# Mutating a minibinder against a DUF861 domain-containing protein

The target is a DUF861 domain-containing protein from Actinomycetota.

Target sequence: MSERVEPTITVLSGSTISVPEAVAKPNSIDGQMESVLMAWISPDEAVETGIWECSPGTFIVHRDGYDEIAQILSGSATITGEDGTVVELKVDSTIVTPEGWRGTWVVHEPIRKMFVIRRFK

Starting binder sequence: EIVVEGISEEDFKDFLNLVQRIYLVYRHYYPKKEALKEIRESFKDKKFVRGRIKGAKNSKNPATLRVYALLRTKGFRKNKLKIVDKALELIKKQ

A model of the two together, with the target as the first chain:
Amino acid sequence: MSERVEPTITVLSGSTISVPEAVAKPNSIDGQMESVLMAWISPDEAVETGIWECSPGTFIVHRDGYDEIAQILSGSATITGEDGTVVELKVDSTIVTPEGWRGTWVVHEPIRKMFVIRRFK
Amino acid sequence: EIVVEGISEEDFKDFLNLVQRIYLVYRHYYPKKEALKEIRESFKDKKFVRGRIKGAKNSKNPATLRVYALLRTKGFRKNKLKIVDKALELIKKQ
Repeated sequence: MSERVEPTITVLSGSTISVPEAVAKPNSIDGQMESVLMAWISPDEAVETGIWECSPGTFIVHRDGYDEIAQILSGSATITGEDGTVVELKVDSTIVTPEGWRGTWVVHEPIRKMFVIRRFK
Repeated sequence: EIVVEGISEEDFKDFLNLVQRIYLVYRHYYPKKEALKEIRESFKDKKFVRGRIKGAKNSKNPATLRVYALLRTKGFRKNKLKIVDKALELIKKQ
């Protein structure tokens, strides 16, 4: 008889959990530091969730091959898409930046977000 | 027990911790295989490595400061890709 493995739950206290010591952010134009705590990655690696932190400054991001759903837990930022669309993010903002989105983030104060990433194969 | 030419085992453990933190950031942007590849390529770029040293100068973590000093040593520079490849090999097995 095959052994049955019980499914397990991952719990993330997003606003309070510690993240690793930050490292230099490669896509920053302002010498920002960032950190990721990866709380869960699905077995097929199609879905990831965790916490991201970043210091104030400006960076450019391209969503190549993935969507991101994110909720701001602390801090604030302004994002500007390549189409000129401007969005202000603050605590409790939830945003979807879908695959193919390209834009600039300006982080105004140390920011923390919960993210969910869905990767296309 | 890890043996890597050009640096001590203690220094390698500190370096591995740094690469692990970099890996988690890269995994935010890349799937696993691509993240490992992009990290390896980033260590070939002298400007990118210098940016990491500059970005960490205010760390209050002694292990982090030791690692950034290590990146400047002859032993590390002469063996850089071997050291990086060993760290990425261990991360890949996770």

All structures and binding effects described here come from computational prediction rather than measurement.

## Leu24→Ile

The first variant makes Leu24→Ile in the binder's first helix, and computed binding goes down sharply. Both side chains rest against the target's Val36, so the contacts do not explain the loss. Isoleucine branches closer to the backbone and may fit this helical position less comfortably.

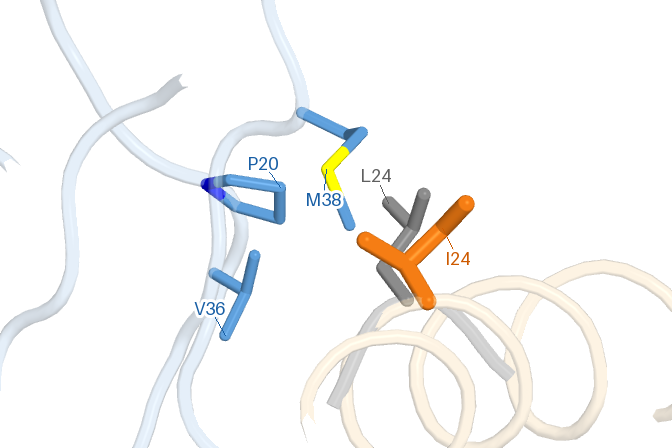
Leu24→Ile, with the old side chain in gray, the new one in orange, and target residues Pro20, Val36 and Met38 in blue. Dashes in these pictures mark polar contacts in a single prediction; the text goes by what most predictions agree on, which may be fewer bonds.

## Pro31→Ile

With Pro31→Ile, in the loop after the first helix, computed binding goes far down. Proline lies against the target's Arg119, whereas isoleucine finds no steady partner. The binder also shifts, losing contacts that include the salt bridge from its Arg21 to target Glu21. Isoleucine may distort the loop enough to move the helix.

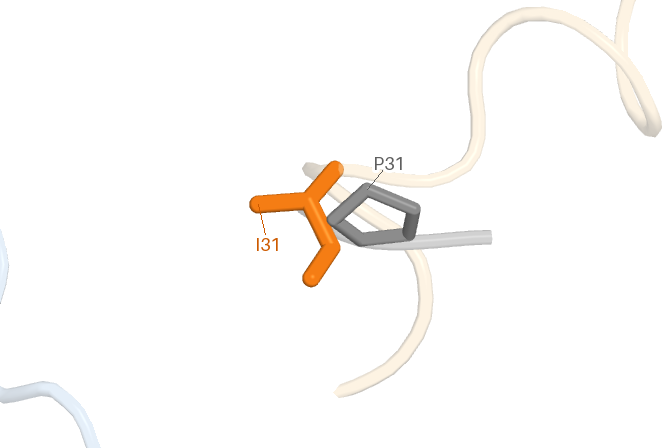
Pro31→Ile, with the old binder laid onto the new pose and no target residue near enough to draw.

## Ile22→Leu

Ile22→Leu, in the first helix, leaves computed binding about the same. Either side chain meets the target's Val23, which seems to accept both hydrophobic shapes. Contacts gained by binder Arg21 and Arg52 bring no clear benefit, and the starting sequence remains the working design.

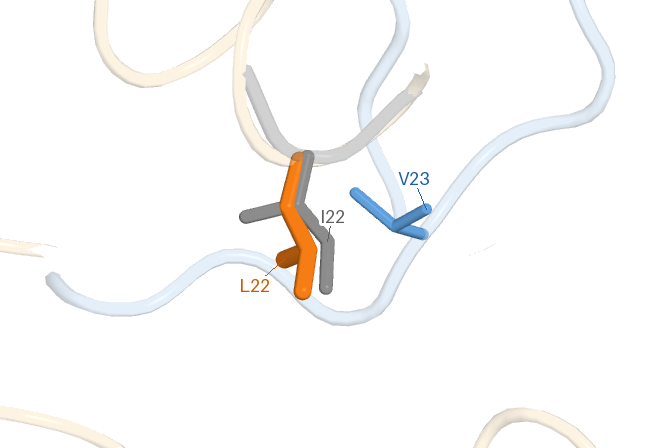
Ile22→Leu beside target Val23.

## Arg27→Gly

Computed binding goes down with Arg27→Gly in the first helix. Glycine keeps the backbone hydrogen bond to target Arg119 but gives up arginine's salt bridges to target Glu45 and Glu48. Binder His28 also loses its hydrogen bond to target Glu68. Lost charge pairing and a more flexible helix could both contribute.

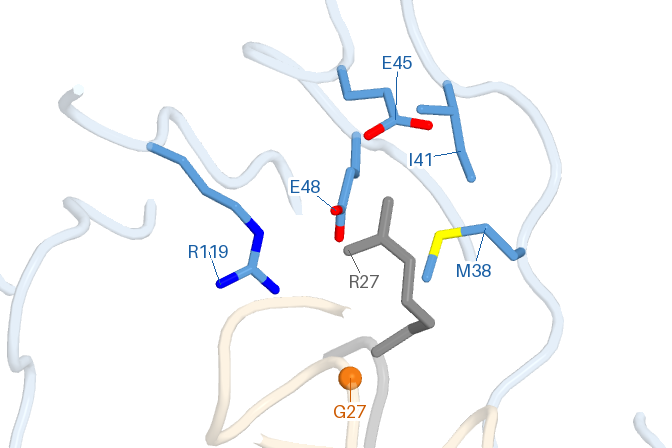
Arg27→Gly with target Met38, Ile41, Glu45, Glu48 and Arg119.

## Leu18→Phe

With Leu18→Phe, earlier in the same helix, computed binding goes up. Both residues only graze target Val23, and binder Val25 loses its contact with that residue, so the interface offers no obvious explanation. The larger ring might help the binder's own packing. Phe18 joins the working design.

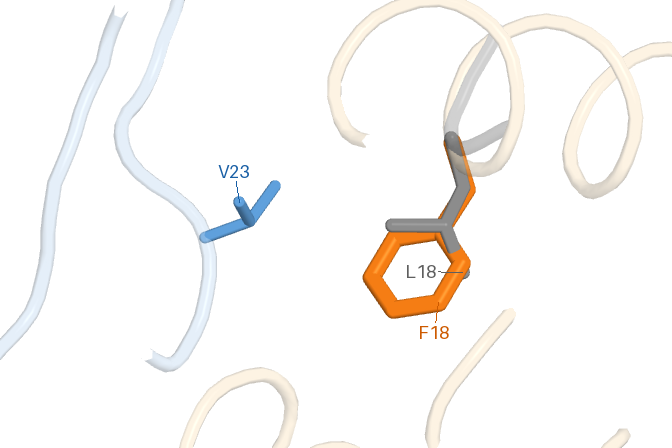
Leu18→Phe beside target Val23.

## Leu24→Arg, Tyr26→Gly and Tyr29→Phe

This variant combines Leu24→Arg, Tyr26→Gly and Tyr29→Phe in the first helix, and computed binding goes down steeply. In the working design, Leu24 covers target Val36, Tyr26 leans on target Pro26, and Tyr29 hydrogen-bonds to target Lys25 and Glu34. The mutations remove nonpolar surface and a bonding hydroxyl together. The variant cannot be placed reliably, so its contacts are unknown.

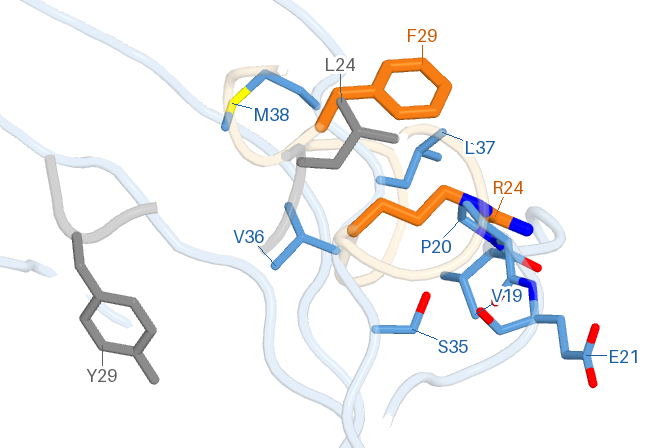
Tyr29→Phe and Leu24→Arg laid onto the earlier design's pose, near target Pro20, Glu21, Val36 and Met38.

## Val25→Pro

Val25→Pro, in the first helix, sends computed binding far down. Proline keeps valine's contacts with target Glu34 and Val36 but loses Ser35. Binder Arg21 also loses its hydrogen bond to the backbone of target Glu21, and binder Phe48 leaves target Pro26. Proline lacks a backbone NH and may reshape the helix in a way that suits these particular neighbors poorly.

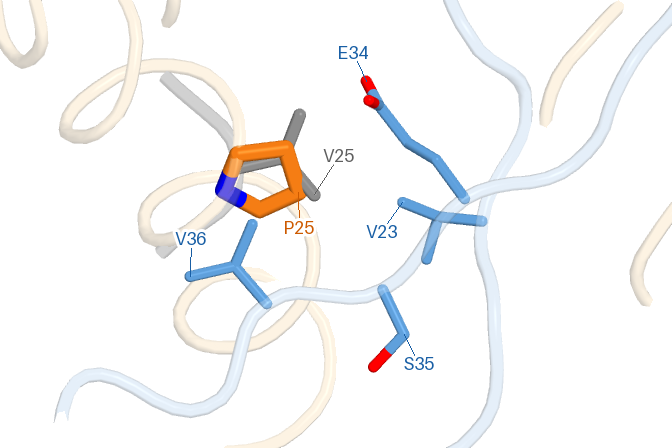
Val25→Pro with target Val23, Glu34, Ser35 and Val36.

## Lys32→Arg

Computed binding holds about level with Lys32→Arg in the second helix. Lysine only brushes target Glu45, while arginine forms a salt bridge with it. Charge pairs compete with water, which may explain why this one adds so little. The working design keeps lysine.

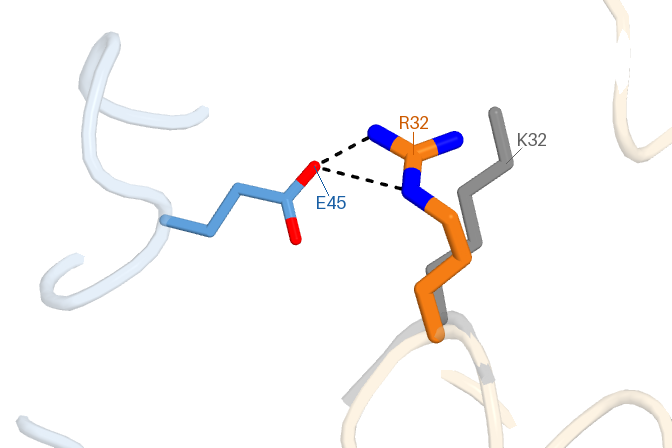
Lys32→Arg beside target Glu45.

## Ile22→Val, Val25→Ser and Arg27→Met

Together, Ile22→Val, Val25→Ser and Arg27→Met take computed binding down sharply. Along the first helix, Val22 still reaches target Val23, and Ser25 hydrogen-bonds to target Glu34 but loses Ser35 and Val36. Neutral Met27 cannot form the salt bridges to target Glu45 and Glu48, and binder His28 loses its backbone hydrogen bond to target Arg119. These losses probably outweigh the new bond, though their shares cannot be separated.

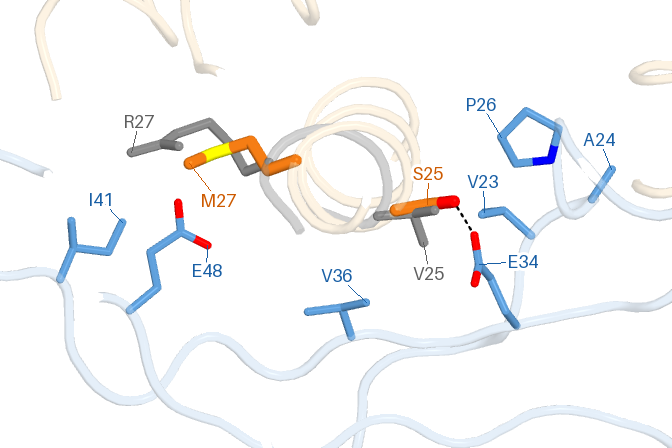
Arg27→Met and Val25→Ser among target residues including Val23, Glu34, Val36 and Glu48.

## Leu24→Tyr, Tyr29→Ser and Thr64→Asn

Computed binding goes far down when Leu24→Tyr and Tyr29→Ser in the first helix accompany Thr64→Asn in the fourth. No dependable binding arrangement emerges. The original residues contact, respectively, target Val36, the Lys25 and Glu34 pair, and Glu21. Serine may be too short to replace tyrosine, but any of the mutations could contribute.

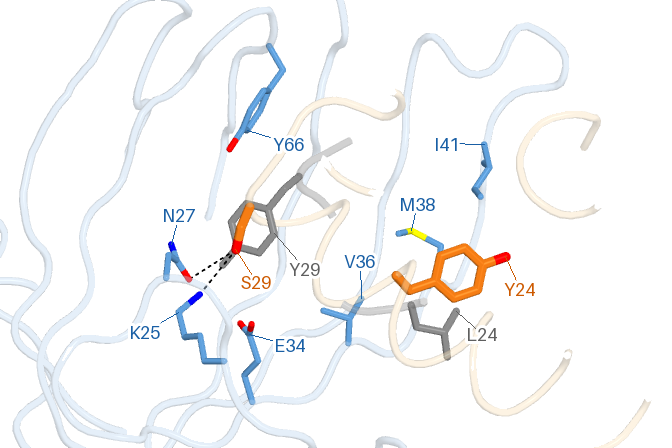
Tyr29→Ser and Leu24→Tyr among target residues including Lys25, Glu34, Val36 and Tyr66.

## Val25→Glu

With Val25→Glu, computed binding goes down heavily, and the binder's placement becomes uncertain. Valine sits against the target strand carrying Glu34, Ser35 and Val36. A glutamate there would probably be partly buried beside another negative charge, an unfavorable setting.

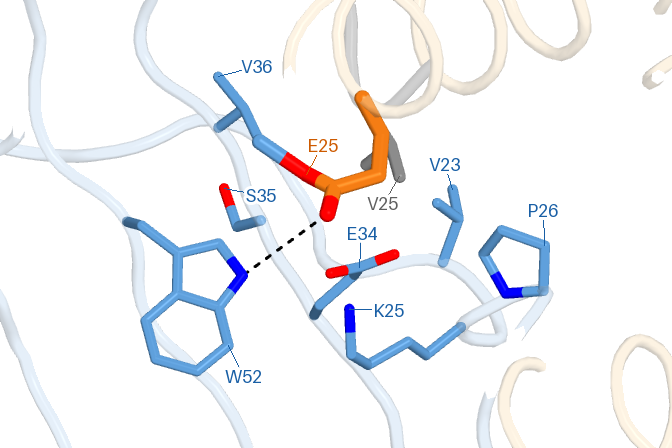
Val25→Glu among target residues including Glu34, Ser35, Val36 and Trp52.

## Leu24→Arg

On its own, Leu24→Arg drives computed binding far down. Arginine touches target Pro20 in place of Val36, and binder Phe48 loses target Pro26. New contacts between binder Arg52 and target Ala24 apparently do not compensate. Taken with the isoleucine variant, this suggests that both leucine's shape and its nonpolar character matter.

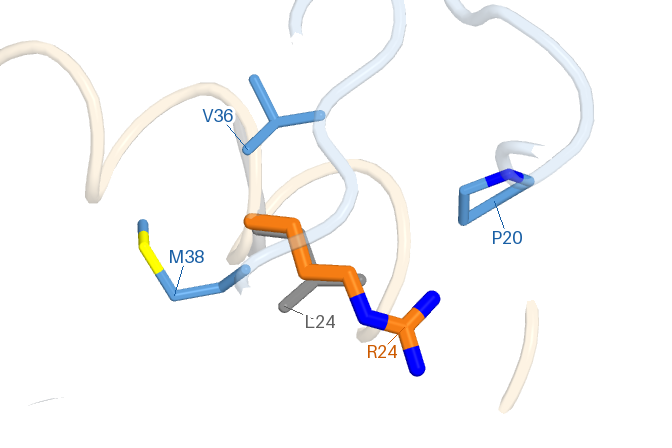
Leu24→Arg with target Pro20, Val36 and Met38.

## Phe18→Glu, Leu24→Tyr and Pro31→Tyr

Combining Phe18→Glu, Leu24→Tyr and Pro31→Tyr brings computed binding down sharply. Locally, little seems lost: Glu18 still grazes target Val23, Tyr24 reaches target Val36 and Met38, and Tyr31 lies against target Arg119. Elsewhere, binder Arg21 and Arg27 lose salt bridges to target Glu21 and Glu45, and binder His28 loses its backbone bond to Arg119. The bulky rings may nudge the helix away from its polar partners.

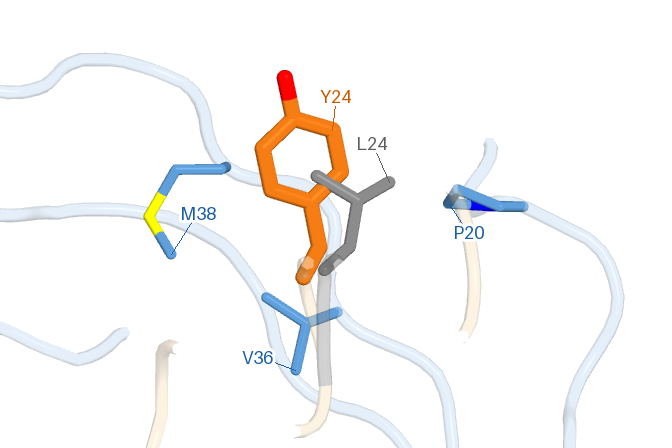
Leu24→Tyr with target Pro20, Val36 and Met38.

## Val25→Thr, Tyr26→Met and His28→Pro

Computed binding goes down a long way with Val25→Thr, Tyr26→Met and His28→Pro, all in the first helix. The modelled complex is too uncertain to read. Beforehand, His28 nestles against target Val36, Phe115 and Ile117 and hydrogen-bonds to Glu68. Proline is unlikely to fill that role, although the other mutations also alter residues that touch the target.

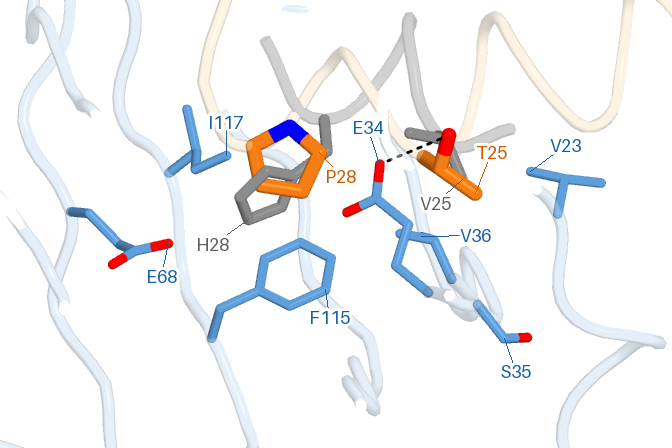
His28→Pro and Val25→Thr among target residues including Val36, Glu68, Phe115 and Ile117.

## Arg52→Gln

Arg52→Gln, in the third helix, sends computed binding up. Arginine only skims target Ala24 and Pro26, whereas glutamine hydrogen-bonds to the Ala24 backbone. Arginine makes such a bond in some earlier variants without a net gain, so the shorter, neutral amide may simply make it at less cost. The working design now carries Phe18 and Gln52.

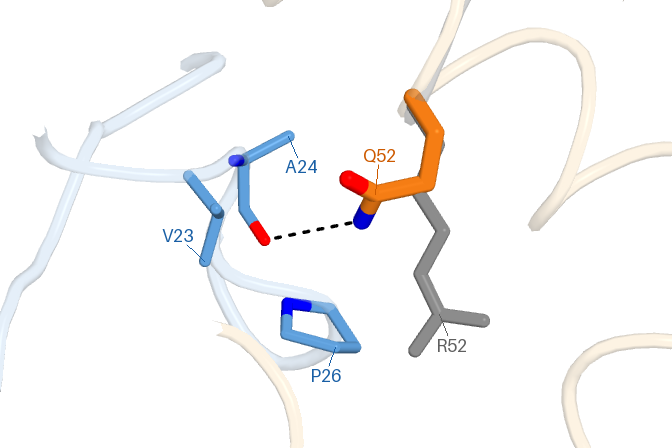
Arg52→Gln with target Val23, Ala24 and Pro26.

## Pro31→Glu

With the loop mutation Pro31→Glu, computed binding is essentially unchanged. Glutamate has only a glancing contact with target Arg119 and forms no salt bridge, while binder His28 and Tyr29 gain packing against target Trp52 and Glu34, respectively. Proline's close contact with Arg119 therefore looks dispensable, though Pro31 stays in the working design.

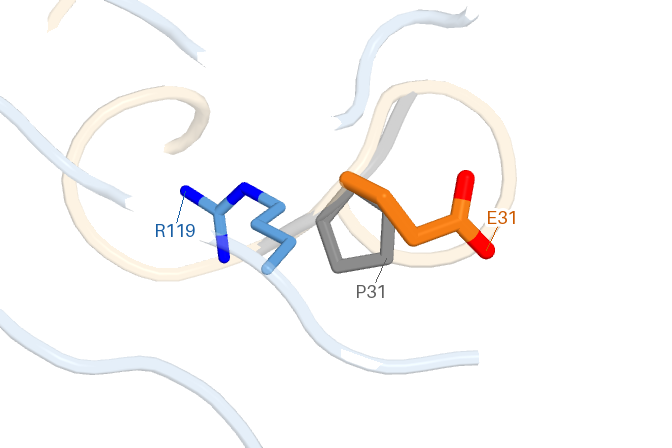
Pro31→Glu beside target Arg119.

## Val25→Pro, His28→Lys and Tyr29→Gln

This variant combines Val25→Pro, His28→Lys and Tyr29→Gln in the first helix, and computed binding goes up. Lys28 retains histidine's contacts with target Val36, Phe115 and Ile117 and replaces the hydrogen bond to Glu68 with a salt bridge. A hydrocarbon stem with a charged tip plausibly suits this site, despite the target's positive Arg63 and Lys113 nearby.

Gln29 gives up tyrosine's hydrogen bonds to target Lys25 and Glu34 and settles against target Tyr66. Pro25 touches target Glu34 and Val36, while binder Arg27 gains target Met38 and loses its backbone bond to Arg119. Val25→Pro alone is strongly unfavorable in an earlier design, so its new surroundings may either accommodate it or outweigh its cost. No single mutation can take the credit, and all three enter the working design.

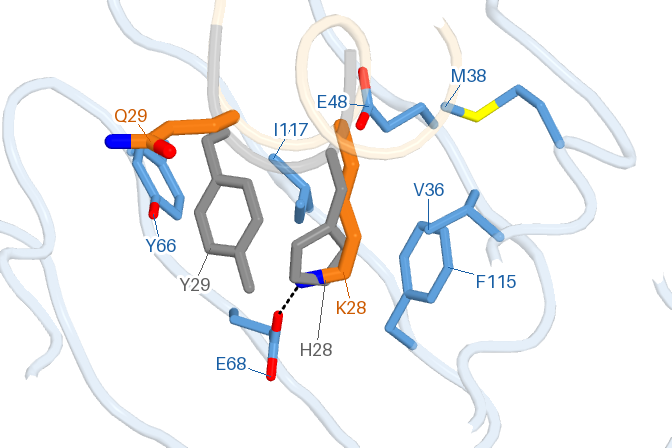
His28→Lys and Tyr29→Gln among target residues including Val36, Tyr66, Glu68, Phe115 and Ile117.

## Phe18→Tyr, Arg27→Glu and Gln29→Asp

Phe18→Tyr, Arg27→Glu and Gln29→Asp together push computed binding far down, leaving no trustworthy placement. In the working design, Phe18 now rests on target Val23 and Gln29 on target Tyr66. Reversing the charge at binder position 27 would set a glutamate against target Glu45 and Glu48, a plausible cause that this variant does not isolate.

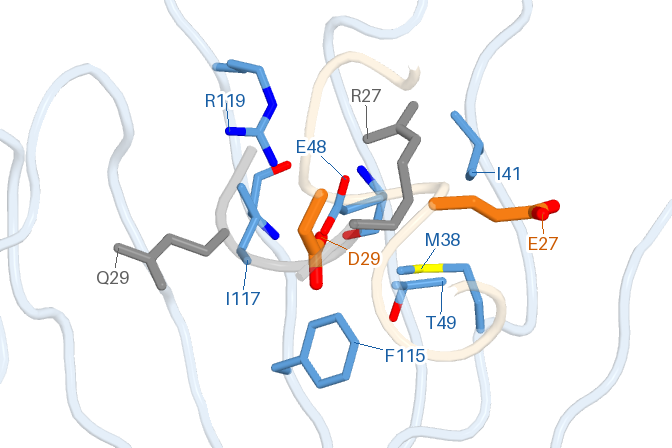
Arg27→Glu and Gln29→Asp laid onto the earlier design's pose, near target Met38, Glu48, Ile117 and Arg119.

## Arg21→Lys

Computed binding goes down sharply with Arg21→Lys in the first helix. Arginine lies along target Pro20, Glu21 and Val23, forming both a salt bridge to Glu21 and a hydrogen bond to its backbone. The lysine variant cannot be positioned with confidence. Positive charge alone appears insufficient, perhaps because arginine's broad guanidinium group can bond in more directions across this loop.

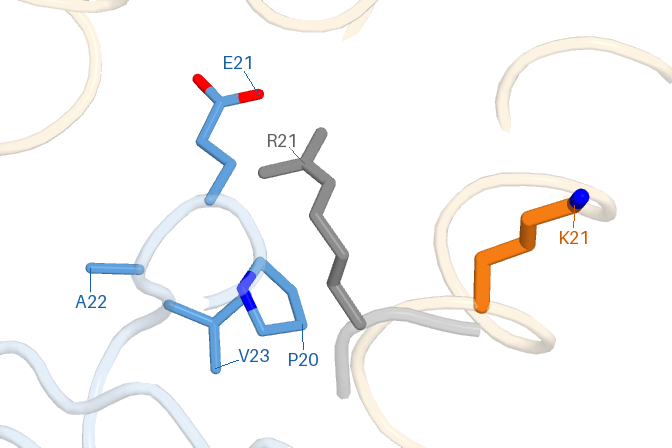
Arg21→Lys with target Pro20, Glu21, Ala22 and Val23.

## The resulting design

The best design overall carries Leu18→Phe, Val25→Pro, His28→Lys, Tyr29→Gln and Arg52→Gln. Its computed binding is far above that of the start, and its interface is predicted with confidence.

Final binder sequence: EIVVEGISEEDFKDFLNFVQRIYLPYRKQYPKKEALKEIRESFKDKKFVRGQIKGAKNSKNPATLRVYALLRTKGFRKNKLKIVDKALELIKKQ

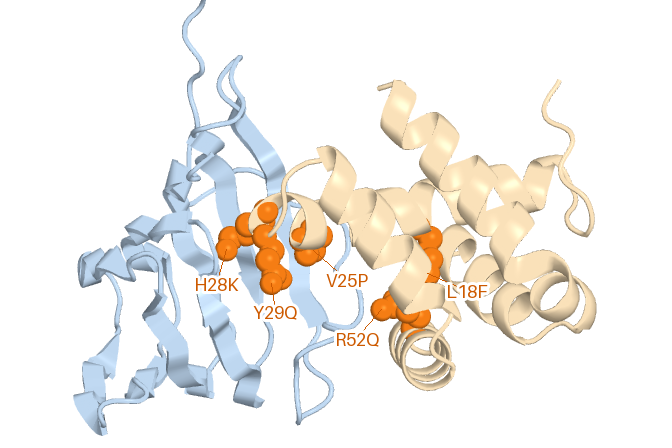
The final complex, with the target in pale blue, the binder in pale orange, and side chains that differ from the start as orange spheres.

## What this target wants from a binder

The predictions favor a helix that lays nonpolar side chains over target Val23 and Val36 and offers positive charges to nearby glutamates. On the binder, that means arginine at 21 for target Glu21, leucine at 24 for target Val36, and arginine at 27 for target Glu45 and Glu48. Beside target Val23, phenylalanine is preferred at 18, while isoleucine or leucine serves at 22.

Lysine at 28 spans target Val36, Phe115 and Ile117 to reach Glu68, and is favored as a set with proline at 25 and glutamine at 29. Along the target's loop, the predictions favor glutamine at 52 for the Ala24 backbone. Binder Tyr26 and Phe48 provide aromatic contacts to target Pro26, and binder Ser59, Asn61 and Thr64 hydrogen-bond to target Glu21, although none of these five is tested alone.

The predictions argue against lysine at 21, isoleucine or arginine at 24, glutamate or an unaccompanied proline at 25, glycine at 27, and isoleucine at 31. Even conservative swaps can lower computed binding sharply, and an extra salt bridge need not raise it.